Biochemist: Which surface of the target does this binder cover? The target is an acylphosphatase from Bacteroidota, and the binder is an 88-residue minibinder.

The target sequence: MGLKVHYRIHVTGMVQGVGFRWSIAIEAWKRGITGYVKNISDGSVVIEAEGAREPLEEFAAWCRHGPGTWLVDNARVTEGPLAGYREFRIER

The starting design: SINFLRKKIRKLRRKGKRVFTPEEPKEYIRETKRTLKKLRKRKKKLRKEYKETGDEDVKEMIRKLDEMEKFGENMVEIFKDFLEVLRE

Here is the predicted structure of the unmutated complex.
Amino acid sequence: MGLKVHYRIHVTGMVQGVGFRWSIAIEAWKRGITGYVKNISDGSVVIEAEGAREPLEEFAAWCRHGPGTWLVDNARVTEGPLAGYREFRIER
Amino acid sequence: SINFLRKKIRKLRRKGKRVFTPEEPKEYIRETKRTLKKLRKRKKKLRKEYKETGDEDVKEMIRKLDEMEKFGENMVEIFKDFLEVLRE
């Protein structure tokens, strides 16, 4: 697995408040994904995620529904340039 | 889940990385409990509205908030586990 990619994942819906950022971070840690997750003031969540393509695509797919209780309206994924994240962080 | 957190934190500490202090999960517990309180107030209002109107969209919103409340309560327990690991 030599090739790393960067996905920006923008999740809208009832996706803030009750520990969604932590659930995302735990899942990223399990999958070896680096980057960060942040609440946005409009109620959405943004994730910047880097890793091998296959784990990253699985992670992005997981973000659409979380542990099955998220009320996701939309999850938009875009590819961008590598930033070189060394760990997955929860941002305020 | 707690065993995974132990393994992750130990690995980060071995690499000389400090990721979290105990104050961080305490803050997240407080934040989550605050959100749960707001959620419960909203459900109480919606239950009253459903009693008065019979509106099925209101009933569906109550169900969605029930699921979100359950998820939030579970996350408080995960944060408590996280605190336990950080104190090891």

Structural biologist: It covers a target loop running from Met14 through Gly19 and the adjoining helix, which carries Arg21, Trp22, Trp29 and Lys30. All three binder helices take part. Every structure and outcome here comes from computation, not from experiment.

Biochemist: What happens with Thr35Asn + Lys64Ile?

Structural biologist: Binder Thr35 rests against target Gly17, while Lys64 only grazes target Leu71. The modelled interaction gets much weaker, so the start is retained. No reliable bound arrangement emerges, and the two changes cannot be judged separately.

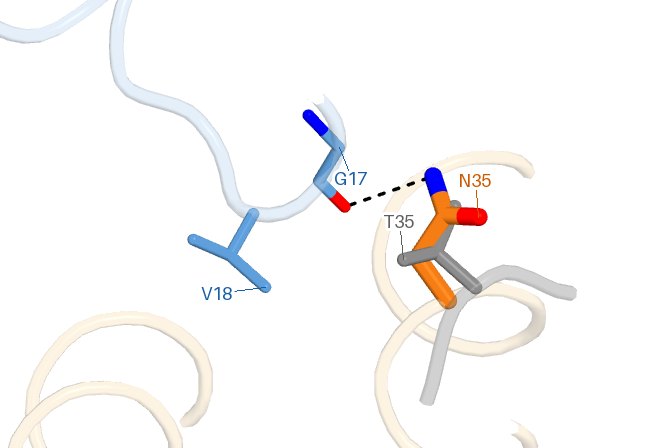
Thr35Asn beside target Gly17 and Val18, with the old side chain gray, the new one orange and target residues blue. These views use one predicted model apiece and draw its polar contacts as dashes; the discussion ignores those that don't recur across predictions.

Biochemist: And Tyr28Glu + Met68Ala?

Structural biologist: Tyr28, on the binder's second helix, lies against target Trp22; Met68, on the third, meets target Met14 and Val18. This pair makes the modelled interaction much stronger and becomes the best design so far. Glu28 still touches Trp22, adding a hydrogen bond to it and a salt bridge to target Arg92, which binder Glu27 gives up. Ala68 keeps only Met14. Elsewhere, binder Lys64 pairs with target Asp73, and binder Leu5 reaches target Ile26 and Trp29. Better charge pairing and less crowding could both contribute.

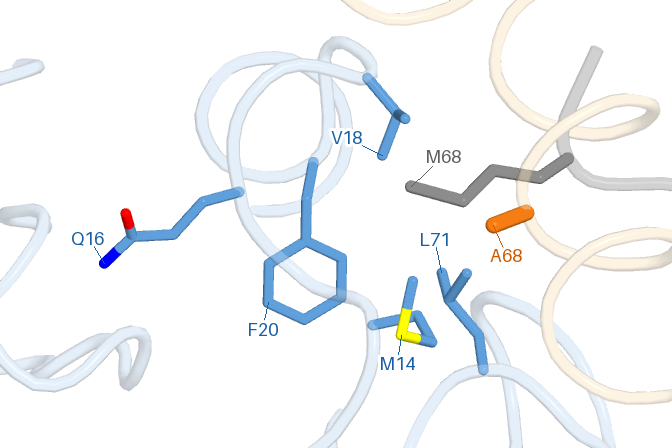
Met68Ala among target Met14, Gln16, Val18, Phe20 and Leu71.

Biochemist: Building on that design, what does Thr32Ile do?

Structural biologist: Binder Thr32 sits on target Val18. The modelled interaction stays about the same, and threonine remains. Isoleucine touches target Gly19 as well as Val18, but binder Met75 and Phe79 lose contacts with that loop, perhaps cancelling any gain.

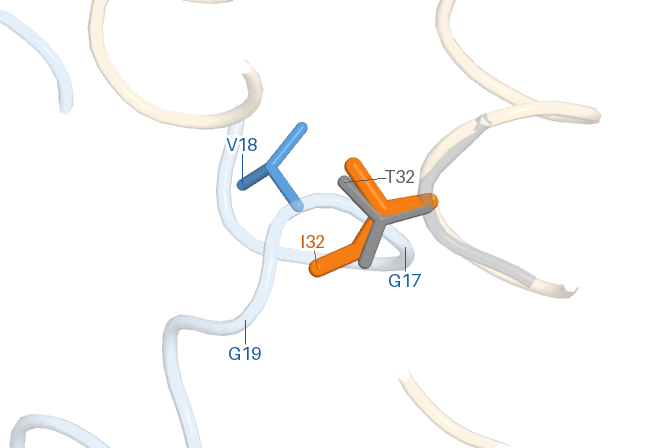
Thr32Ile with target Gly17, Val18 and Gly19.

Biochemist: What about Arg63Lys?

Structural biologist: Arg63, on the binder's third helix, leans on target Trp70. There is little difference in the modelled interaction, so the change is not kept. Lysine makes the same contact, probably because either long, positive side chain can lie along an indole ring.

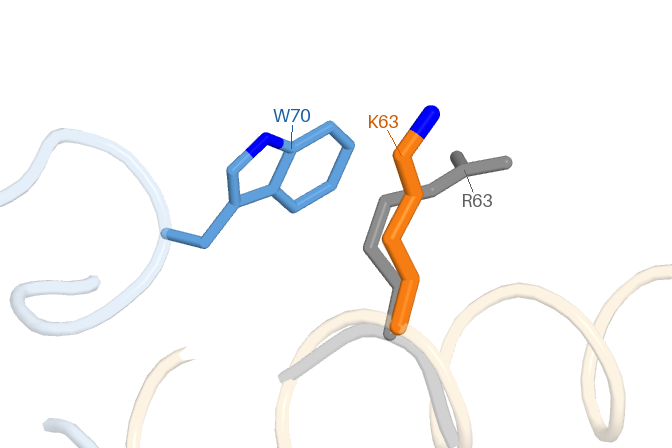
Arg63Lys next to target Trp70.

Biochemist: How does Thr35Leu fare?

Structural biologist: In the best design so far, Thr35 both touches target Gly17 and hydrogen-bonds to its backbone. With leucine the modelled interaction gets far weaker, and the binder has no dependable placement. Threonine stays. Its small size and hydroxyl seem suited to this close approach, which would also fit the result with the larger asparagine.

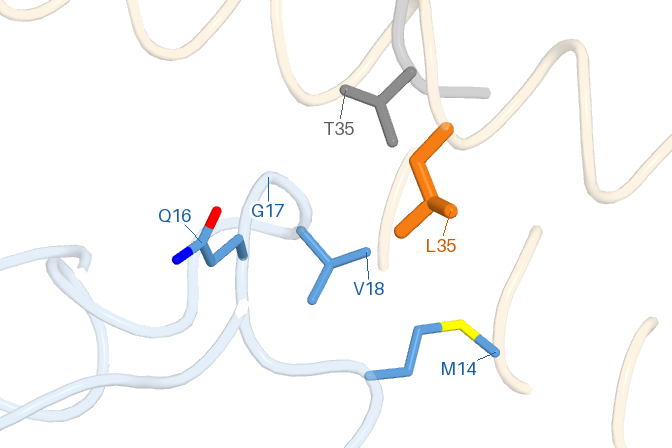
Thr35Leu near target Met14, Gln16, Gly17 and Val18.

Biochemist: What comes of Leu5Tyr + Phe82Leu?

Structural biologist: Leu5, on the binder's first helix, contacts target Ile26 and Trp29, and Phe82 contacts target Trp22. The modelled interaction weakens sharply, and both changes are dropped. Tyr5 keeps only Ile26, while Leu82 still meets Trp22. Some contacts appear elsewhere, but binder Glu28 loses its hydrogen bond to Trp22 and Lys64 its salt bridge. The altered shapes may shift the whole binder.

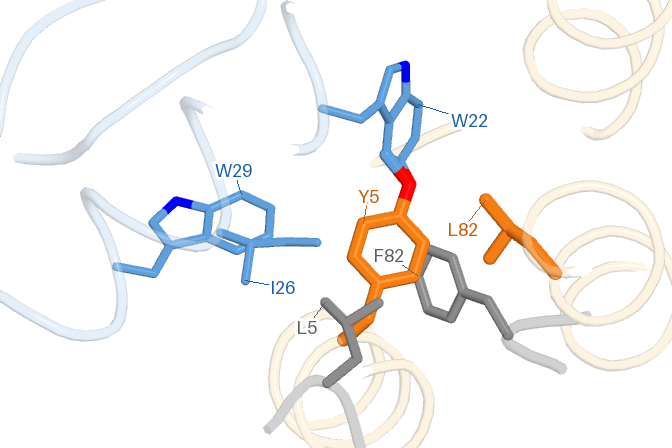
Leu5Tyr + Phe82Leu with target Trp22, Ile26 and Trp29.

Biochemist: And Phe20Met + Glu27Phe?

Structural biologist: The binder's Phe20, in a loop, spans target Trp22 and Trp29, while Glu27 just brushes target Arg92. The result is a much weaker modelled interaction with no trustworthy docking, so neither is adopted. Flexible methionine might sit poorly between the tryptophans, or removing a negative charge near Arg92 might hurt.

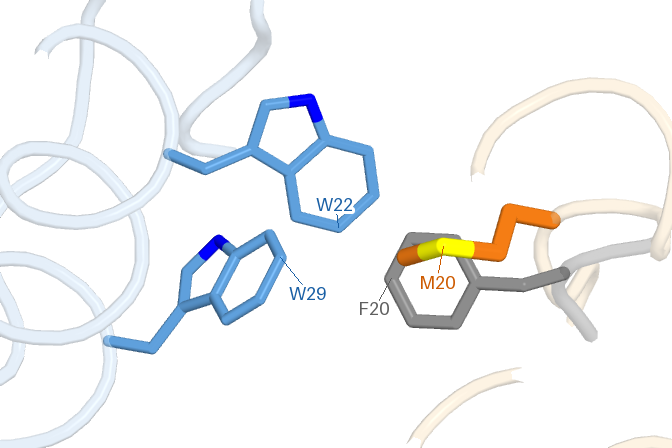
Phe20Met beside target Trp22 and Trp29.

Biochemist: What does Glu67Ala do?

Structural biologist: Glu67, on the binder's third helix, lies against target Trp70. The modelled interaction gets stronger, and Ala67 joins the best design so far. Alanine touches the same tryptophan, so the contacts alone don't explain the gain. A methyl group may be cheaper to bury against the ring than a carboxylate, which has to shed water.

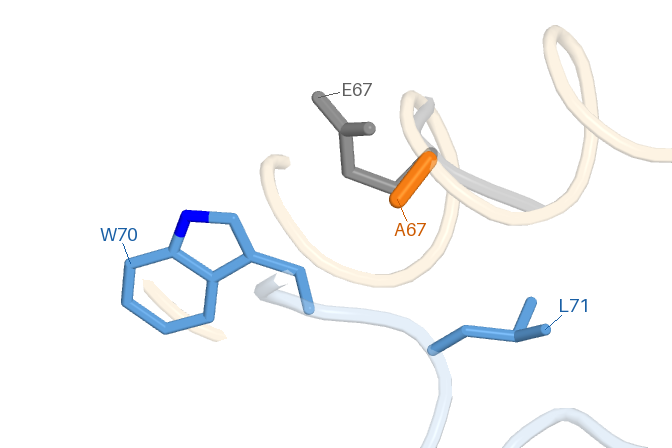
Glu67Ala with target Trp70 and Leu71.

Biochemist: How about Phe79Leu?

Structural biologist: Binder Phe79 covers target Gly19 and Trp22. The modelled interaction is essentially unchanged, and phenylalanine is retained. Leucine holds Trp22 but leaves Gly19, and binder Leu5 and Met75 lose some packing. A nonpolar side chain appears sufficient here, even without a ring.

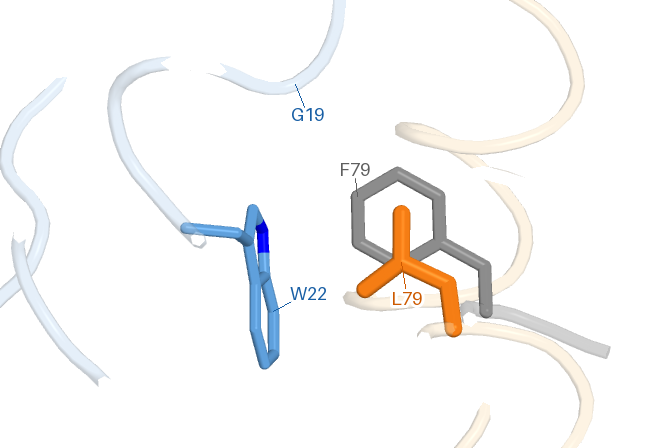
Phe79Leu near target Gly19 and Trp22.

Biochemist: What happens with Leu39Met + Lys64Ile?

Structural biologist: Binder Leu39 skims target Met14 and Val18; Lys64 lies along target Trp70 and forms a salt bridge with target Asp73. This variant's modelled interaction is far weaker, and it is set aside. Met39 remains as marginal as leucine, while Ile64 only grazes Met14 and Trp70. The lost salt bridge is the likelier cause, although Lys64Ile never appears alone.

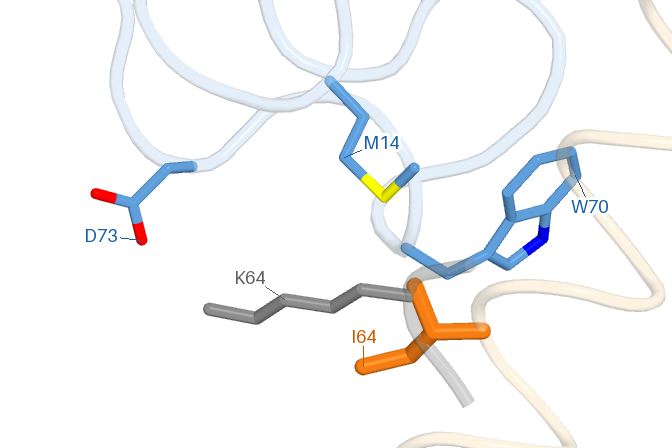
Lys64Ile with target Met14, Trp70 and Asp73.

Biochemist: And Thr32Tyr?

Structural biologist: This replaces the binder threonine resting on target Val18. The modelled interaction gets much weaker, with no convincing complex, so Thr32 stays. Since isoleucine is tolerated, the trouble is probably size: a tyrosine ring may not fit against the target loop.

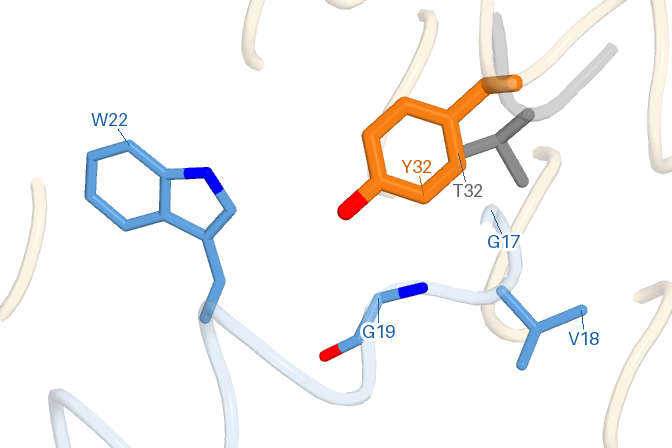
Thr32Tyr among target Gly17, Val18, Gly19 and Trp22.

Biochemist: What about Leu5Ile + Glu28Asp?

Structural biologist: In the best design so far, Leu5 meets target Ile26 and Trp29, and Glu28 lies against target Trp22. Together the changes weaken the modelled interaction, and neither is kept. Ile5 scarcely reaches Ile26, and Asp28 hydrogen-bonds to Trp22 without packing against it. Reduced reach at either position could account for the loss.

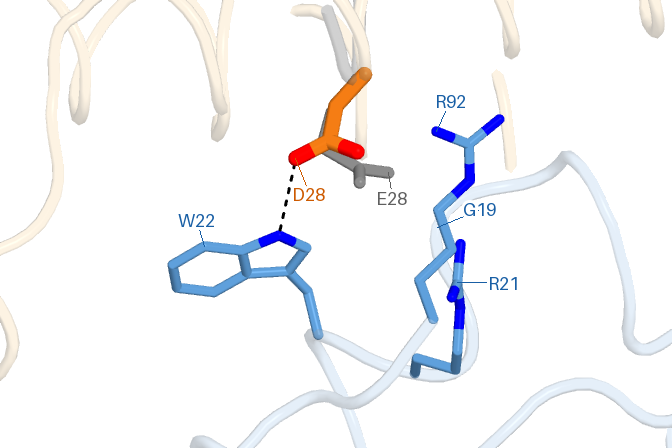
Glu28Asp with target Gly19, Arg21, Trp22 and Arg92.

Biochemist: How does Met75Ser + Phe82Met turn out?

Structural biologist: Both sit on the binder's third helix, Met75 against target Val18, Gly19 and Ser23, and Phe82 against target Trp22. The modelled interaction holds roughly level, so the pair is not carried forward. Ser75 hydrogen-bonds to the Val18 backbone, Met82 keeps Trp22, and binder Leu5 loses its packing. The new hydrogen bond may offset the lost nonpolar contact.

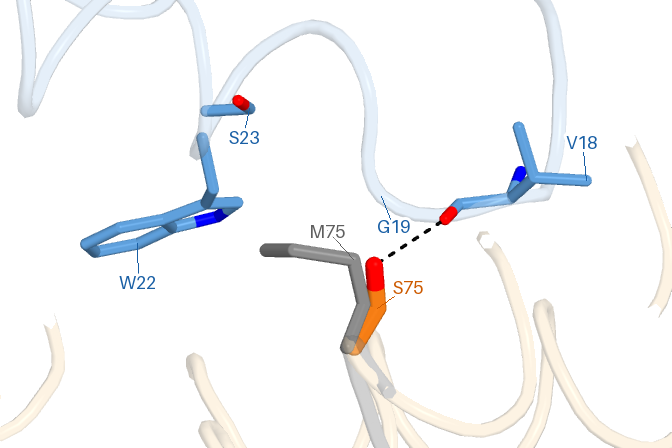
Met75Ser beside target Val18, Gly19, Trp22 and Ser23.

Biochemist: And Phe4His + Met75Glu?

Structural biologist: Binder Phe4 rests on target Trp29 and Lys30, and Met75 on the patch around target Gly19. Here the modelled interaction becomes far weaker, no reliable placement is found, and both changes are discarded. Each makes a nonpolar contact more polar. Given that neutral serine is tolerated at position 75, burying a charge there is a plausible problem, but histidine may share the blame.

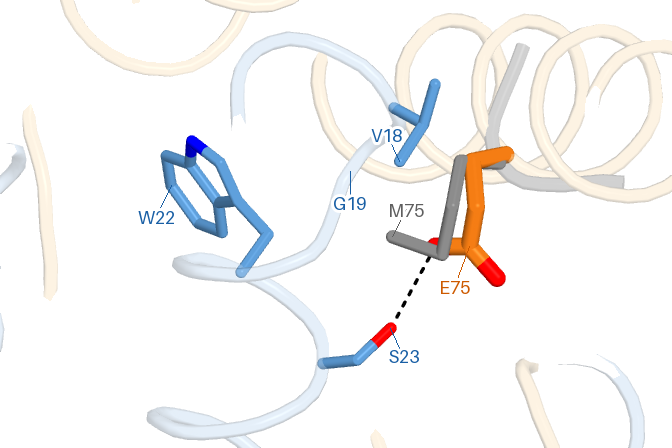
Met75Glu with target Val18, Gly19, Trp22 and Ser23.

Biochemist: What does Glu28Thr do?

Structural biologist: Binder Glu28 lies against target Trp22. Threonine greatly weakens the modelled interaction, so glutamate stays. Thr28 both touches and hydrogen-bonds to Trp22, so the local contacts explain little, though binder Met75 loses target Val18 and Phe79 loses target Gly19. Taken with the tyrosine and aspartate results, this suggests a preference for a long acidic side chain that can reach toward target Arg92.

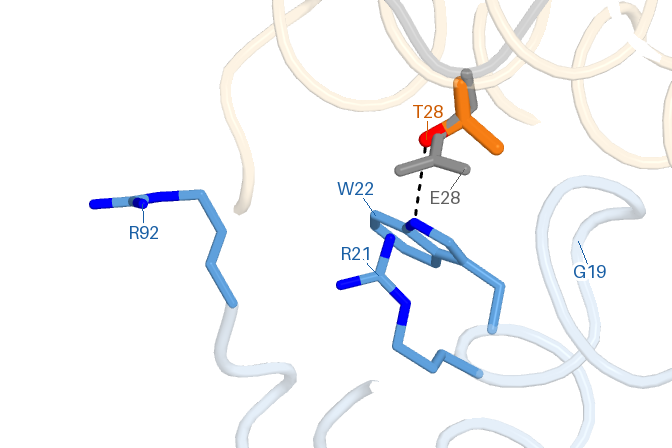
Glu28Thr near target Gly19, Arg21, Trp22 and Arg92.

Biochemist: What comes of Lys8Leu + Phe20Pro?

Structural biologist: Binder Lys8 touches target Trp29, and binder Phe20 touches target Trp22 and Trp29. The modelled interaction comes out stronger, making this the best design so far. Leu8 meets target Trp29 and Lys30, while Pro20 keeps both tryptophans. Contacts along the binder's first helix rearrange: Leu12 reaches Trp29, Lys11 hydrogen-bonds to the Lys30 backbone, Phe4 trades Trp29 for target Ile26, and Leu5 loses its packing. Leucine may suit the aromatic surface better, and proline may stiffen the loop, but neither can be credited alone.

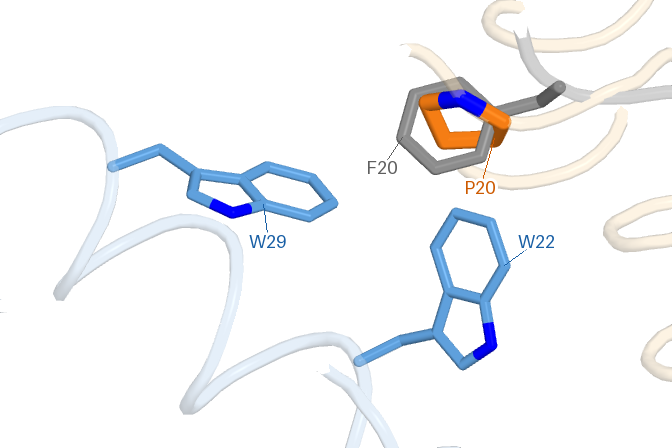
Phe20Pro with target Trp22 and Trp29.

Biochemist: And Pro25Glu?

Structural biologist: Pro25, early in the binder's second helix, sits against target Trp22. The modelled interaction gets weaker, and proline is retained. Glu25 still touches Trp22, and binder Glu28 gains a hydrogen bond to it. However, binder Glu24 leaves that ring, Phe4 leaves target Ile26, and Lys11 loses its bond to target Lys30. Proline's rigidity may help hold these neighbours in position.

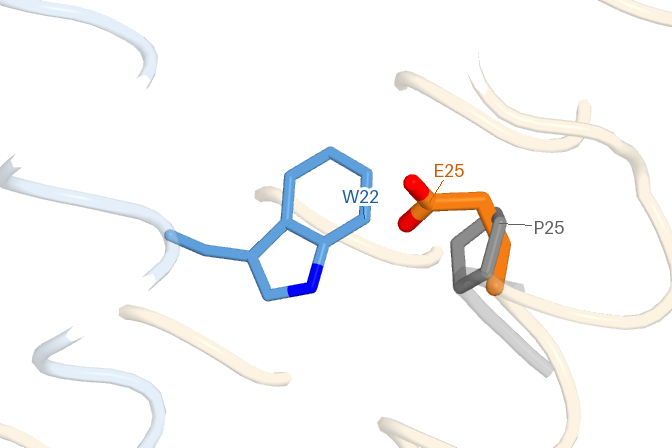
Pro25Glu next to target Trp22.

Biochemist: Which design is best overall?

Structural biologist: The one carrying Lys8Leu + Phe20Pro + Tyr28Glu + Glu67Ala + Met68Ala. Its modelled interaction is much stronger than that of the start, and its interface is predicted with confidence.

Its sequence: SINFLRKLIRKLRRKGKRVPTPEEPKEEIRETKRTLKKLRKRKKKLRKEYKETGDEDVKEMIRKLDAAEKFGENMVEIFKDFLEVLRE

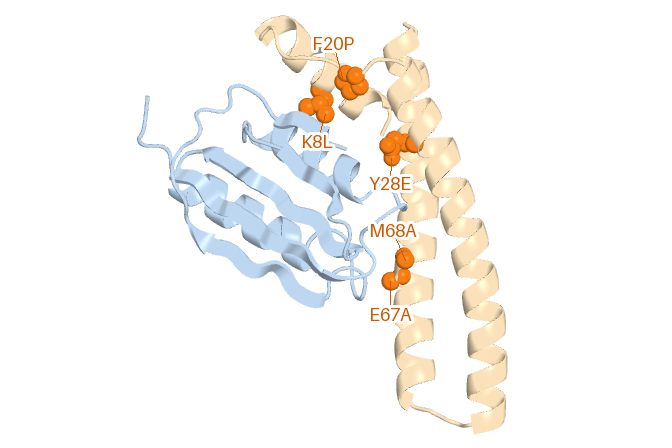
The whole final complex, with the target pale blue, the binder pale orange and side chains that differ from the start as orange spheres.

Biochemist: So what does this target want from a binder?

Structural biologist: The predictions favor largely nonpolar cover for the target's tryptophans. Target Trp22 is surrounded by binder Pro20, Pro25, Met75, Phe79 and Phe82, with some latitude at the last three. Target Trp29 takes binder Leu8, Leu12 and Pro20, while alanines at binder positions 67 and 68 face target Trp70 and Met14.

They also favor a few well-placed polar groups: binder Glu28 reaching past target Trp22 to Arg92, binder Lys64 pairing with target Asp73, and binder Thr35 bonding to the backbone of target Gly17. They argue against bulky side chains at binder positions 32 and 35, shorter ones at 28, and glutamate at 25 or 67. Putting a charge at 75 or removing the one at 64 also looks unfavorable, though that evidence comes only from paired changes.